# Mutating a minibinder against a Nocardioides DUF3263 protein

The target is the DUF3263 domain-containing protein from Nocardioides.

Target sequence: MEAITEGLTEFDREILELERQWWKYPAAKESAIRERWDISATRYYQLLNVLIDRPEALEYDPMLVRRLHRVRDARRDRRSQDRALST

Starting binder: SEEEEAEFYLRIIKQFLKNIPEFKEDVEEVIREHEGDERVEELKRLMKKMEKLAKRLRRSISEDDREEAIKDLKKLMKVADKIFDLMDEIQ

Here is the predicted structure of the unmutated complex.
């Protein structure tokens, strides 16, 4: 029987819980990520980016997910503005 | 389906409202840690506004007034955005 995953895995929830914390120093966050899951920061952010687009993540913590989307959107806005200024 | 989508959004709204007390504790911690920062007063004002909007949203839901609930949710989310931005600037 296949494992049926209709919601967030424990790993997914742990990622979101870690994002709820206010990390002042990026190195401390990256160290915590490595210690907890033995993955690189690059891999972690790849997983996070996919996770926050899932409806289940939005349902779990919509306030957090909205914040994380806005950070990503702000980066896109800066890129668009930079491109417009360079033409 | 439209019915399933509506039920999903209602669950999102309810979870958003449920998260507010914990979010408020986070905001209050920032306020305590930065009492000397002049921007703390604006943070307090925004949190009060968020609580007022949350009360209105709860009422709109209880009255099954979908149009008003959507308007209240949009206002609430914009206030939450401002709070997040201000906390980023302070910290």
């Amino acid at each position: 029987m296949e494992a049926i995953t209709e919601g967030l895995t424990e790993f997914d929830r742990e990622i979101l819980e870690l994002e709820r914390q206010w990390w002042k120093y990026p190195a401390a966050k990256e160290s915590a990520i490595r210690e907890r899951w033995d993955i690189s920061a690059t891999r972690y952010y790849q997983l996070l980016n996919v996770l926050i687009d899932r409806p289940e993540a939005l349902e779990y913590d919509p306030m957090l997910v909205r914040r994380l989307h806005r950070v990503r959107d702000a980066r896109r806005d800066r890129r668009s503005q930079d491109r417009a200024l360079s033409t | 389906s439209e019915e399933e989508e509506a039920e999903f959004y209602l669950r999102i709204i309810k979870q958003f409202l449920k998260n507010i007390p914990e979010f408020k504790e986070d905001v209050e911690e920032v306020i305590r840690e930065h009492e000397g920062d002049e921007r703390v007063e604006e943070l307090k004002r925004l949190m009060k506004k968020m609580e007022k909007l949350a009360k209105r949203l709860r009422r709109s839901i209880s009255e099954d007034d979908r149009e008003e609930a959507i308007k209240d949710l949009k206002k609430l989310m914009k206030v939450a955005d401002k709070i997040f931005d201000l906390m980023d600037e302070i910290q």

All structures here are computed rather than measured, so read every effect on binding as a prediction.

## Round 1

Phe8→Gly in the binder, compared with the starting design as the reference, gives looser predicted binding. Phe8, on the binder's first helix, rests against the target's Pro55, Leu58 and Glu59, while glycine keeps no lasting contact. Losing that nonpolar surface is the likely cost, and glycine also tends to destabilize helices. Phe8 stays.

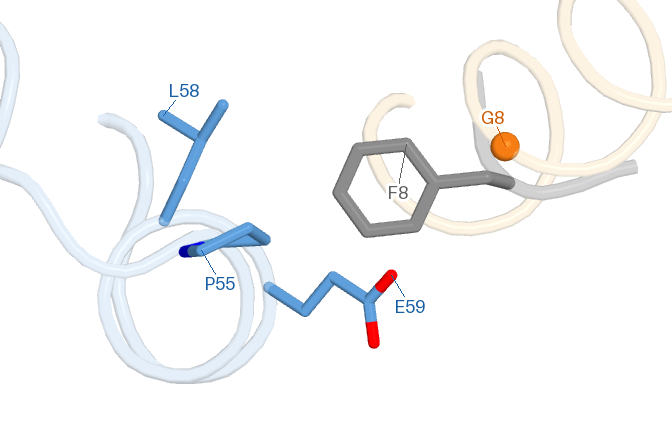
Phe8→Gly beside target Pro55, Leu58 and Glu59, with the old side chain in gray, the new one in orange and target residues in blue. Throughout, dashed lines are the polar contacts of just the one model drawn; the discussion ignores those that don't recur across predictions.

## Round 2

With Gln15→His + Met87→Gln, modeled binding drops sharply. In the reference, Gln15 lies against target Pro62, and Met87, on the third helix, against target Trp22. The variant cannot be placed reliably on the target, so there are no new contacts to read. A polar glutamine may suit the tryptophan poorly, but either mutation could be responsible. Neither is kept.

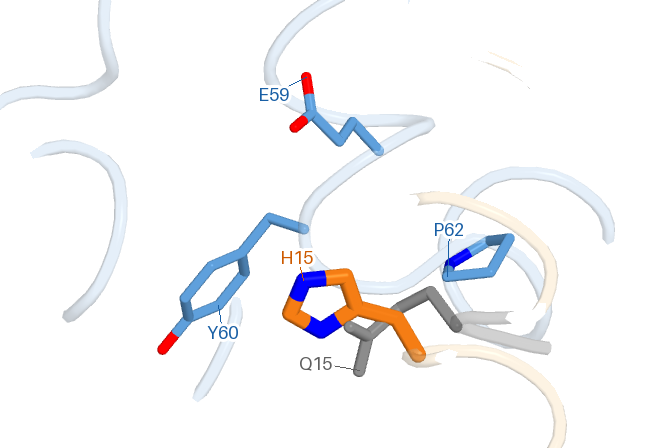
Gln15→His with target Glu59, Tyr60 and Pro62.

## Round 3

In a word, the prediction for Asp88→Glu is neutral. Asp88, late in the third helix, forms a salt bridge with target Arg67, which the longer glutamate fails to hold. Elsewhere, binder Glu22 pairs with target Arg20, and Phe8 slips off target Leu58. Either the Arg67 bridge matters little or the new pair offsets it. The reference is unchanged.

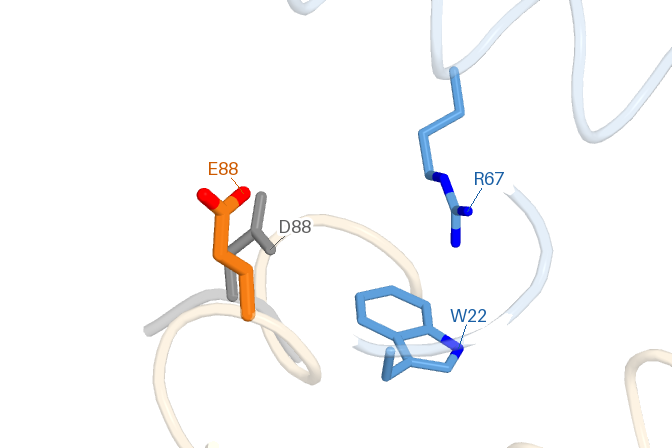
Asp88→Glu with target Trp22 and Arg67.

## Round 4

For Phe23→Met + Gln91→Val, the computed verdict is an equivalent binder. Methionine preserves the contact that Phe23 makes from the first helix with target Met63. At the binder's C-terminus, valine settles against target Trp22, which glutamine only grazes. Binder Asn19 trades its hydrogen bond to target Asp61 for contact with Met63. With no net gain, the pair is set aside.

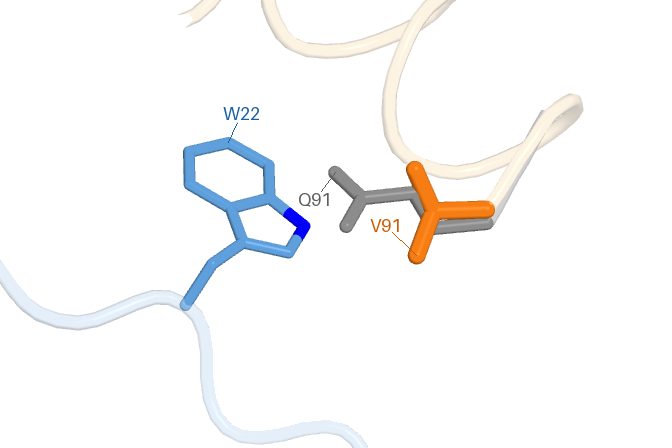
Gln91→Val with target Trp22.

## Round 5

Asp88→Leu leaves predicted binding level with the reference. The salt bridge to target Arg67 disappears, and leucine leans on target Trp22 instead. Two quite different replacements now give up this bridge without penalty, suggesting that position 88 is tolerant. Asp88 remains.

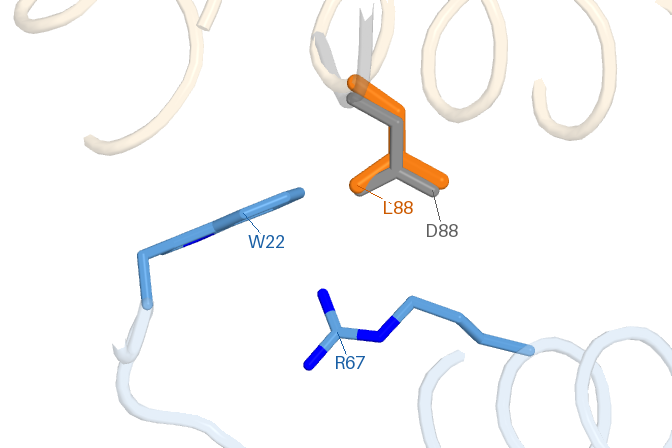
Asp88→Leu with target Trp22 and Arg67.

## Round 6

Try Arg11→Leu, and binding falls steeply in the model. Arg11, on the first helix, forms a salt bridge with target Glu59. Leucine offers that carboxylate neither a charge nor a hydrogen bond, and the variant has no dependable bound arrangement. Since this is a lone mutation, it is good evidence that Arg11 helps anchor the binder. The arginine stays.

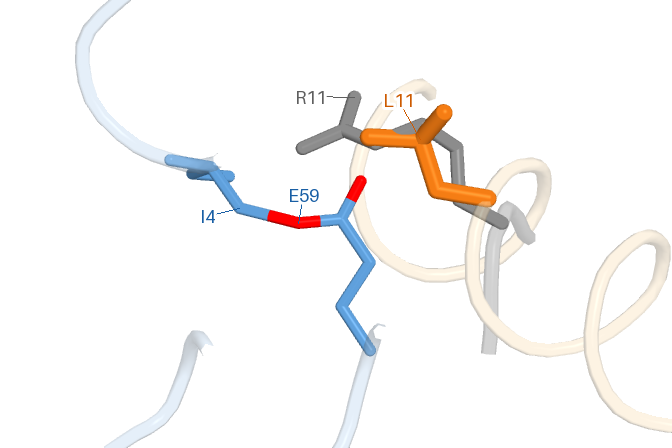
Arg11→Leu with target Ile4 and Glu59.

## Round 7

I'd sum up the prediction for Arg11→His + Phe16→Leu + Met77→Ile as a draw. Histidine touches target Glu59 and hydrogen-bonds to it, perhaps standing in for the salt bridge. Leu16, on the first helix, keeps the phenylalanine's contact with target Pro62 but loses Met63. Ile77, on the third, meets target Arg66 as methionine does. Binder Phe8 also loses Leu58 and Glu59. The combination is tolerated but not adopted.

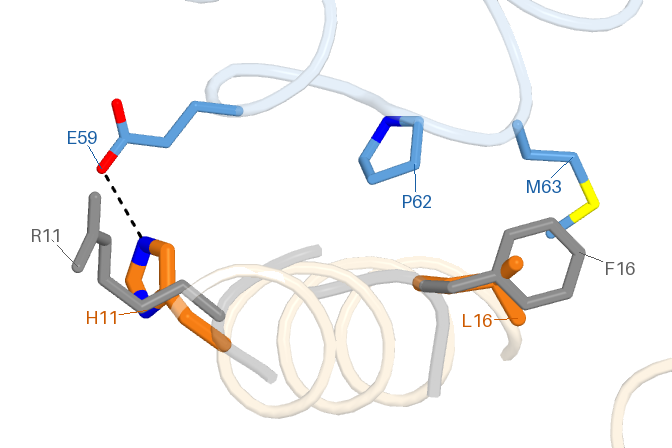
Phe16→Leu and Arg11→His with target Glu59, Pro62 and Met63.

## Round 8

The Arg11→His + Phe23→Met variant is predicted to be a badly impaired binder. His11 still touches target Glu59, but its hydrogen bond now goes to the backbone. Met23 stays on target Met63, while binder Met50 loses that contact and binder Glu22 pairs with target Arg20.

Each mutation has appeared in a neutral combination, so neither is simply forbidden. Leaving the Glu59 carboxylate without a partner may contribute, though the contacts don't fully explain so large a drop. Both are discarded.

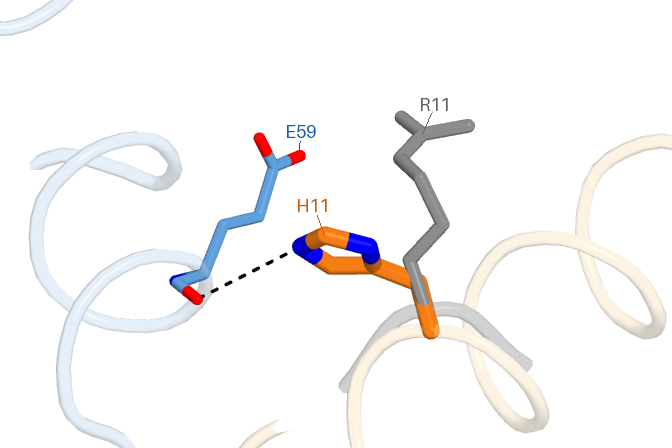
Arg11→His with target Glu59.

## Round 9

Ala80→Thr + Gln91→Leu produces tighter predicted binding than the reference. On the third helix, Thr80 just reaches target Met63, where alanine has no regular contact. Leu91 lies against target Trp22, which glutamine merely brushes. The binder loses the hydrogen bond from Asn19 to target Asp61 and the contact of Met50 with Met63.

Covering the tryptophan with leucine could help, but valine also reaches it in round 4 without a net gain, and the threonine's share is unknown. This variant becomes the reference.

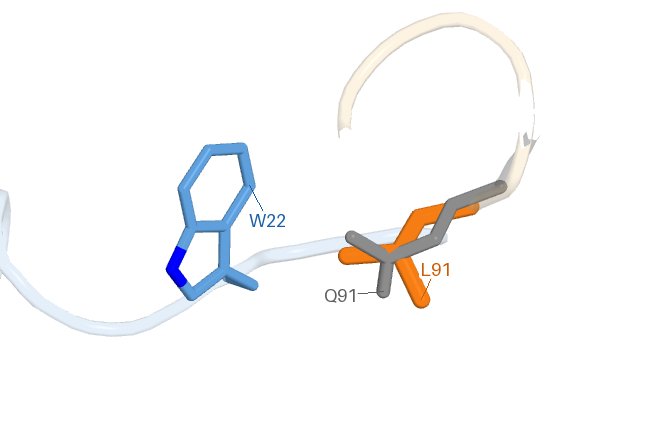
Gln91→Leu with target Trp22.

## Round 10

With Gln15→Asp + Phe84→Tyr + Leu91→Ile, binding drops heavily, per the model. In this reference, Gln15 touches target Tyr60 and Pro62 and hydrogen-bonds to the Tyr60 backbone. Aspartate keeps Pro62 but loses Tyr60 and puts a negative charge beside target Glu59.

On the third helix, Tyr84 retains the phenylalanine's contacts with target Met63 and Arg67 but shifts from target Trp22 to Trp23. Ile91 likewise leaves Trp22 for the target's Trp23 and Lys24. Charge repulsion and the loss of Trp22 packing are both plausible causes, and this round can't separate them. All three mutations are dropped.

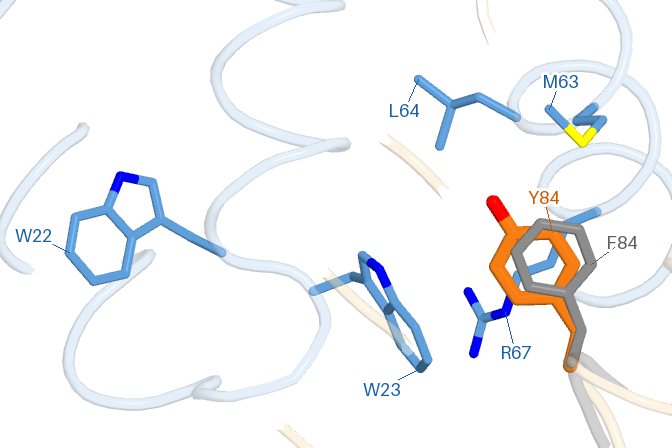
Phe84→Tyr with target Trp22, Trp23, Met63, Leu64 and Arg67.

## Round 11

The short version for Arg11→Leu + Gln15→Lys + Phe16→Leu is much worse predicted binding. Leu11 touches target Glu59 but cannot form the salt bridge. Lys15 lies along target Glu59, Tyr60 and Pro62 without glutamine's backbone hydrogen bond, and Leu16 retains Pro62 and Met63. Arg11→Leu is very damaging alone, so it could account for this result, which says little about the other two. Nothing carries forward.

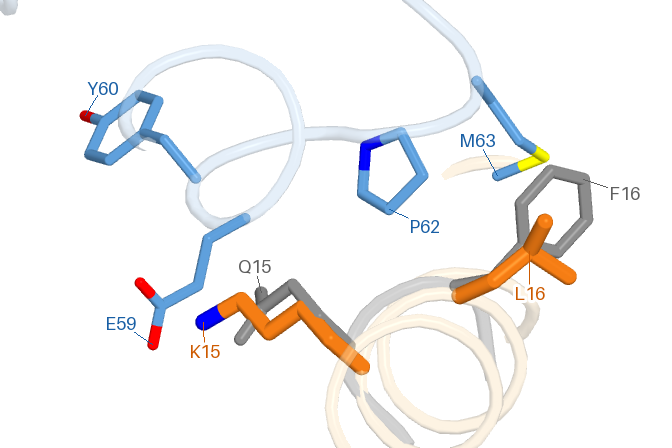
Gln15→Lys and Phe16→Leu with target Glu59, Tyr60, Pro62 and Met63.

## Round 12

For Asp26→Lys, the computed verdict is an improved binder. Asp26, on the first helix, hardly reaches target Trp22, whereas lysine lies against it. Lysine's long hydrocarbon stem can cover an indole ring, and its positive charge may interact favorably with the aromatic face. The gain belongs to this one mutation, and Lys26 joins the reference.

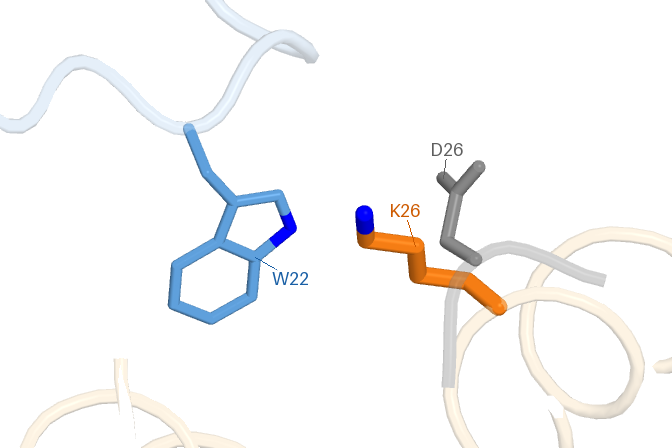
Asp26→Lys with target Trp22.

## Round 13

Phe16→Tyr, set against the reference, gives weaker predicted binding. Both rings contact target Pro62 and Met63, and binder Ile20 now reaches Met63 too. A hydroxyl might be awkward in this nonpolar patch, but the contacts show no clear cause. Phe16 is retained.

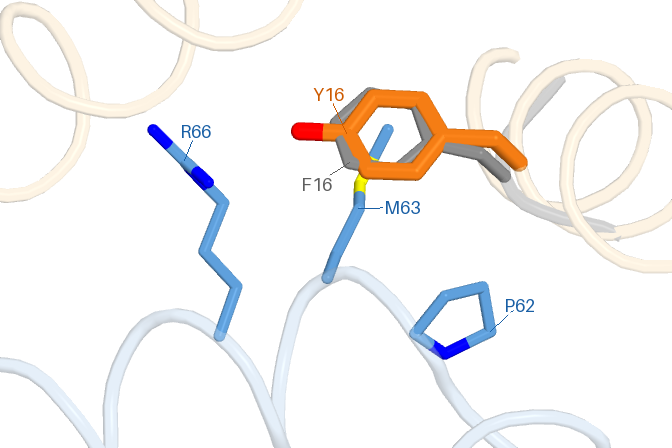
Phe16→Tyr with target Pro62, Met63 and Arg66.

## Round 14

Try Arg11→Tyr + Phe16→Ser, and modeled binding plunges. The mutations remove both the charge that pairs with target Glu59 and the ring that covers target Pro62 and Met63. No trustworthy complex emerges, so the blame can't be divided, though a small polar serine seems a poor fit for that greasy surface. The reference stands.

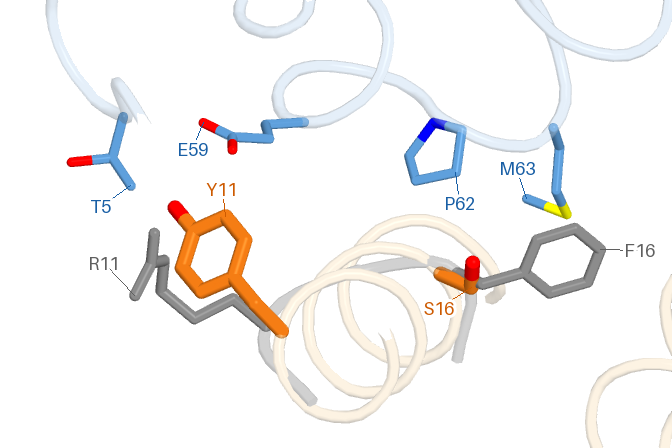
Phe16→Ser and Arg11→Tyr with target Thr5, Glu59, Pro62 and Met63.

## Round 15

My one-word summary of the prediction for Gln15→Lys + Leu73→Tyr + Met87→Ile is better. Gln15 touches only target Pro62 in the current reference, and lysine adds Tyr60. Its charge should also suit the neighborhood of target Glu59, this time with Arg11 still present. On the third helix, Tyr73 grazes Pro62 where leucine has no stable contact, and Ile87 takes over methionine's place on target Trp22.

Binder Phe23 and Val30 now meet Trp22 as Leu91 eases away, and Lys26 hydrogen-bonds to the backbone of target Arg20. This repacking may explain the gain, but no single mutation can be credited. All three enter the reference.

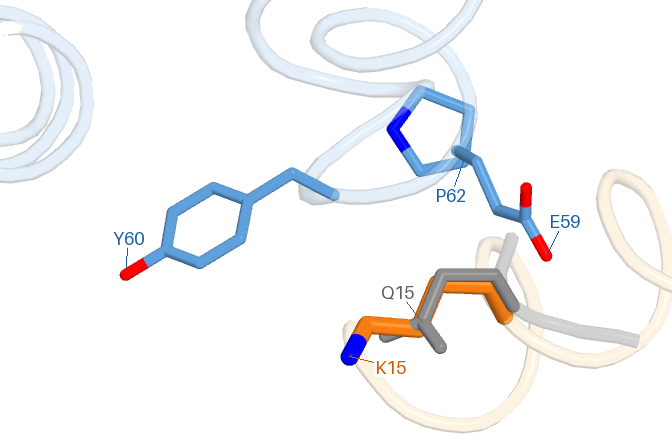
Gln15→Lys with target Glu59, Tyr60 and Pro62.

## Round 16

The Phe16→Tyr + Leu91→Gln variant comes out as an equivalent binder in the model. Tyr16 keeps target Pro62 and Met63, binder Ile20 gains Met63, and Lys15 loses target Tyr60. Leu91 only skims target Trp22 and Lys24, and glutamine skims just Lys24. The tyrosine penalty of round 13 doesn't show here, so it seems to depend on context. Neither mutation is kept.

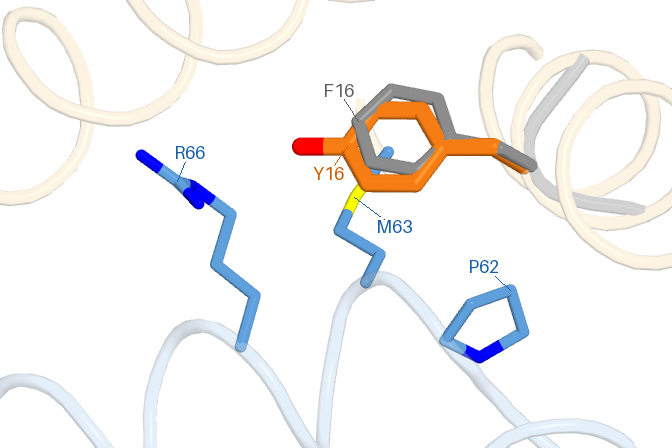
Phe16→Tyr with target Pro62, Met63 and Arg66.

## Round 17

Ile12→Val + Ser62→Ala + Arg66→Leu in the binder yields about the same predicted binding as the reference. On the first helix, the shorter Val12 keeps target Leu58 and Pro62 but lets go of Glu59. Binder positions 62 and 66, on the second and third helices, make no sustained target contact before or after. Preserving the nonpolar contacts at position 12 appears to be enough. The reference is unchanged.

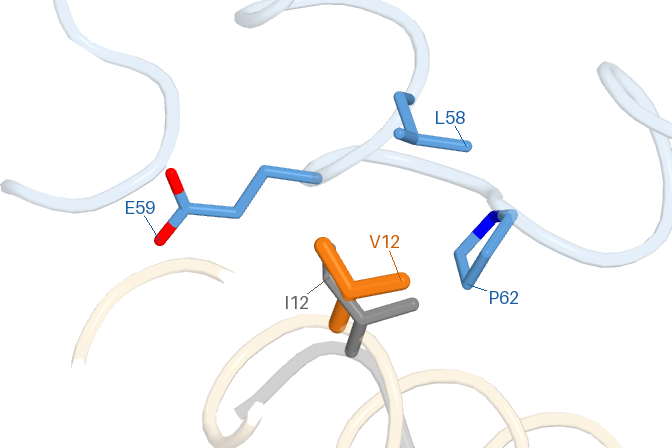
Ile12→Val with target Leu58, Glu59 and Pro62.

## Round 18

With Leu91→Gln alone, modeled binding holds steady. Leucine's light touch on target Trp22 and Lys24 becomes a light touch on Lys24 only. Whatever Leu91 contributes in round 9, it looks dispensable now that other binder residues surround the tryptophan. With nothing gained by the swap, Leu91 stays.

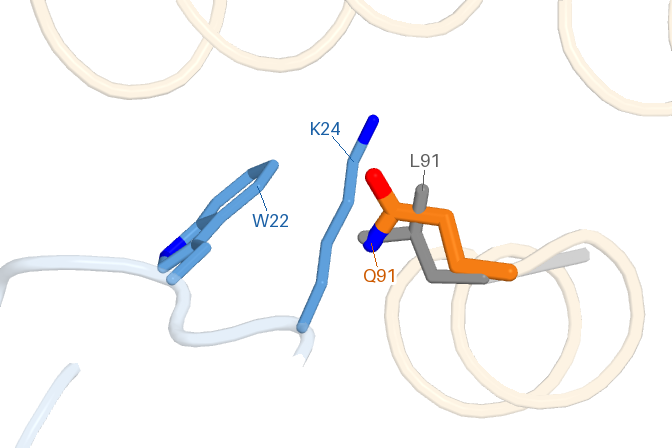
Leu91→Gln with target Trp22 and Lys24.

## Round 19

In a word, the prediction for Asp81→Lys is worse. Asp81, on the third helix, forms salt bridges with target Arg66 and Arg70. Lysine still touches Arg70 but loses the bridges, and binder Asp85 loses its own bridge to Arg70. Binder Tyr73 gains a hydrogen bond to target Arg66, and Asn19 and Ile20 reach target Met63, but these apparently don't make up for placing a positive charge among arginines. Asp81 is retained.

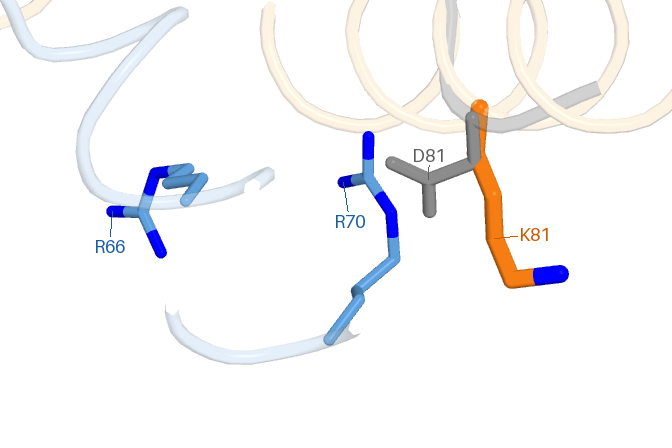
Asp81→Lys with target Arg66 and Arg70.

## The final design

The best design overall comes from round 15 and carries Gln15→Lys + Asp26→Lys + Leu73→Tyr + Ala80→Thr + Met87→Ile + Gln91→Leu. It is predicted to bind far better than the starting binder, with a confidently modeled interface.

Final binder: SEEEEAEFYLRIIKKFLKNIPEFKEKVEEVIREHEGDERVEELKRLMKKMEKLAKRLRRSISEDDREEAIKDYKKLMKVTDKIFDLIDEIL

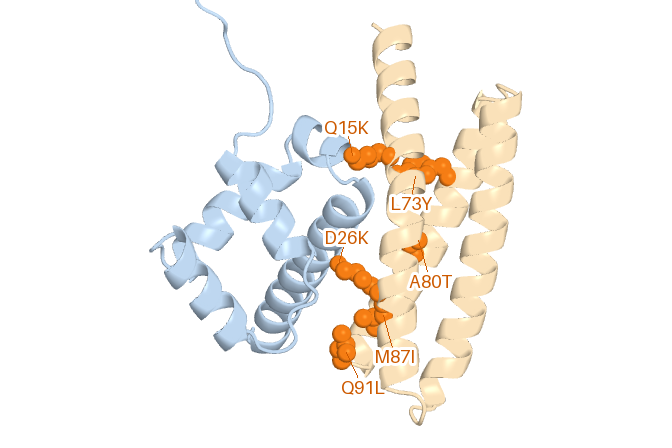
The final complex, with the target in pale blue, the binder in pale orange and side chains that differ from the start as orange spheres.

## What this target wants

The predictions favor nonpolar cover for the target's Pro55, Leu58, Pro62 and Met63, supplied by binder Phe8, Ile12, Phe16, Phe23 and Phe84. Modest changes can be tolerated, such as valine at 12, but glycine at 8 is costly and tyrosine at 16 is at best neutral.

They also favor surrounding target Trp22, here with binder Phe23, Lys26, Val27, Val30, Phe84 and Ile87. Lysine at 26 is the one improvement isolated to a single mutation.

For charge, the models prefer Arg11 opposite target Glu59, where histidine is an unreliable substitute. Lysine at 15 fits the best design, while aspartate there risks repulsion. The target's Arg66 and Arg70 are best met by acids, as with binder Asp81 and Asp85. Position 88 and, in the final design, position 91 look forgiving. On these predictions, the main things to avoid are leucine at 11, a positive charge at 81, and stripping away the large nonpolar side chains of the first helix.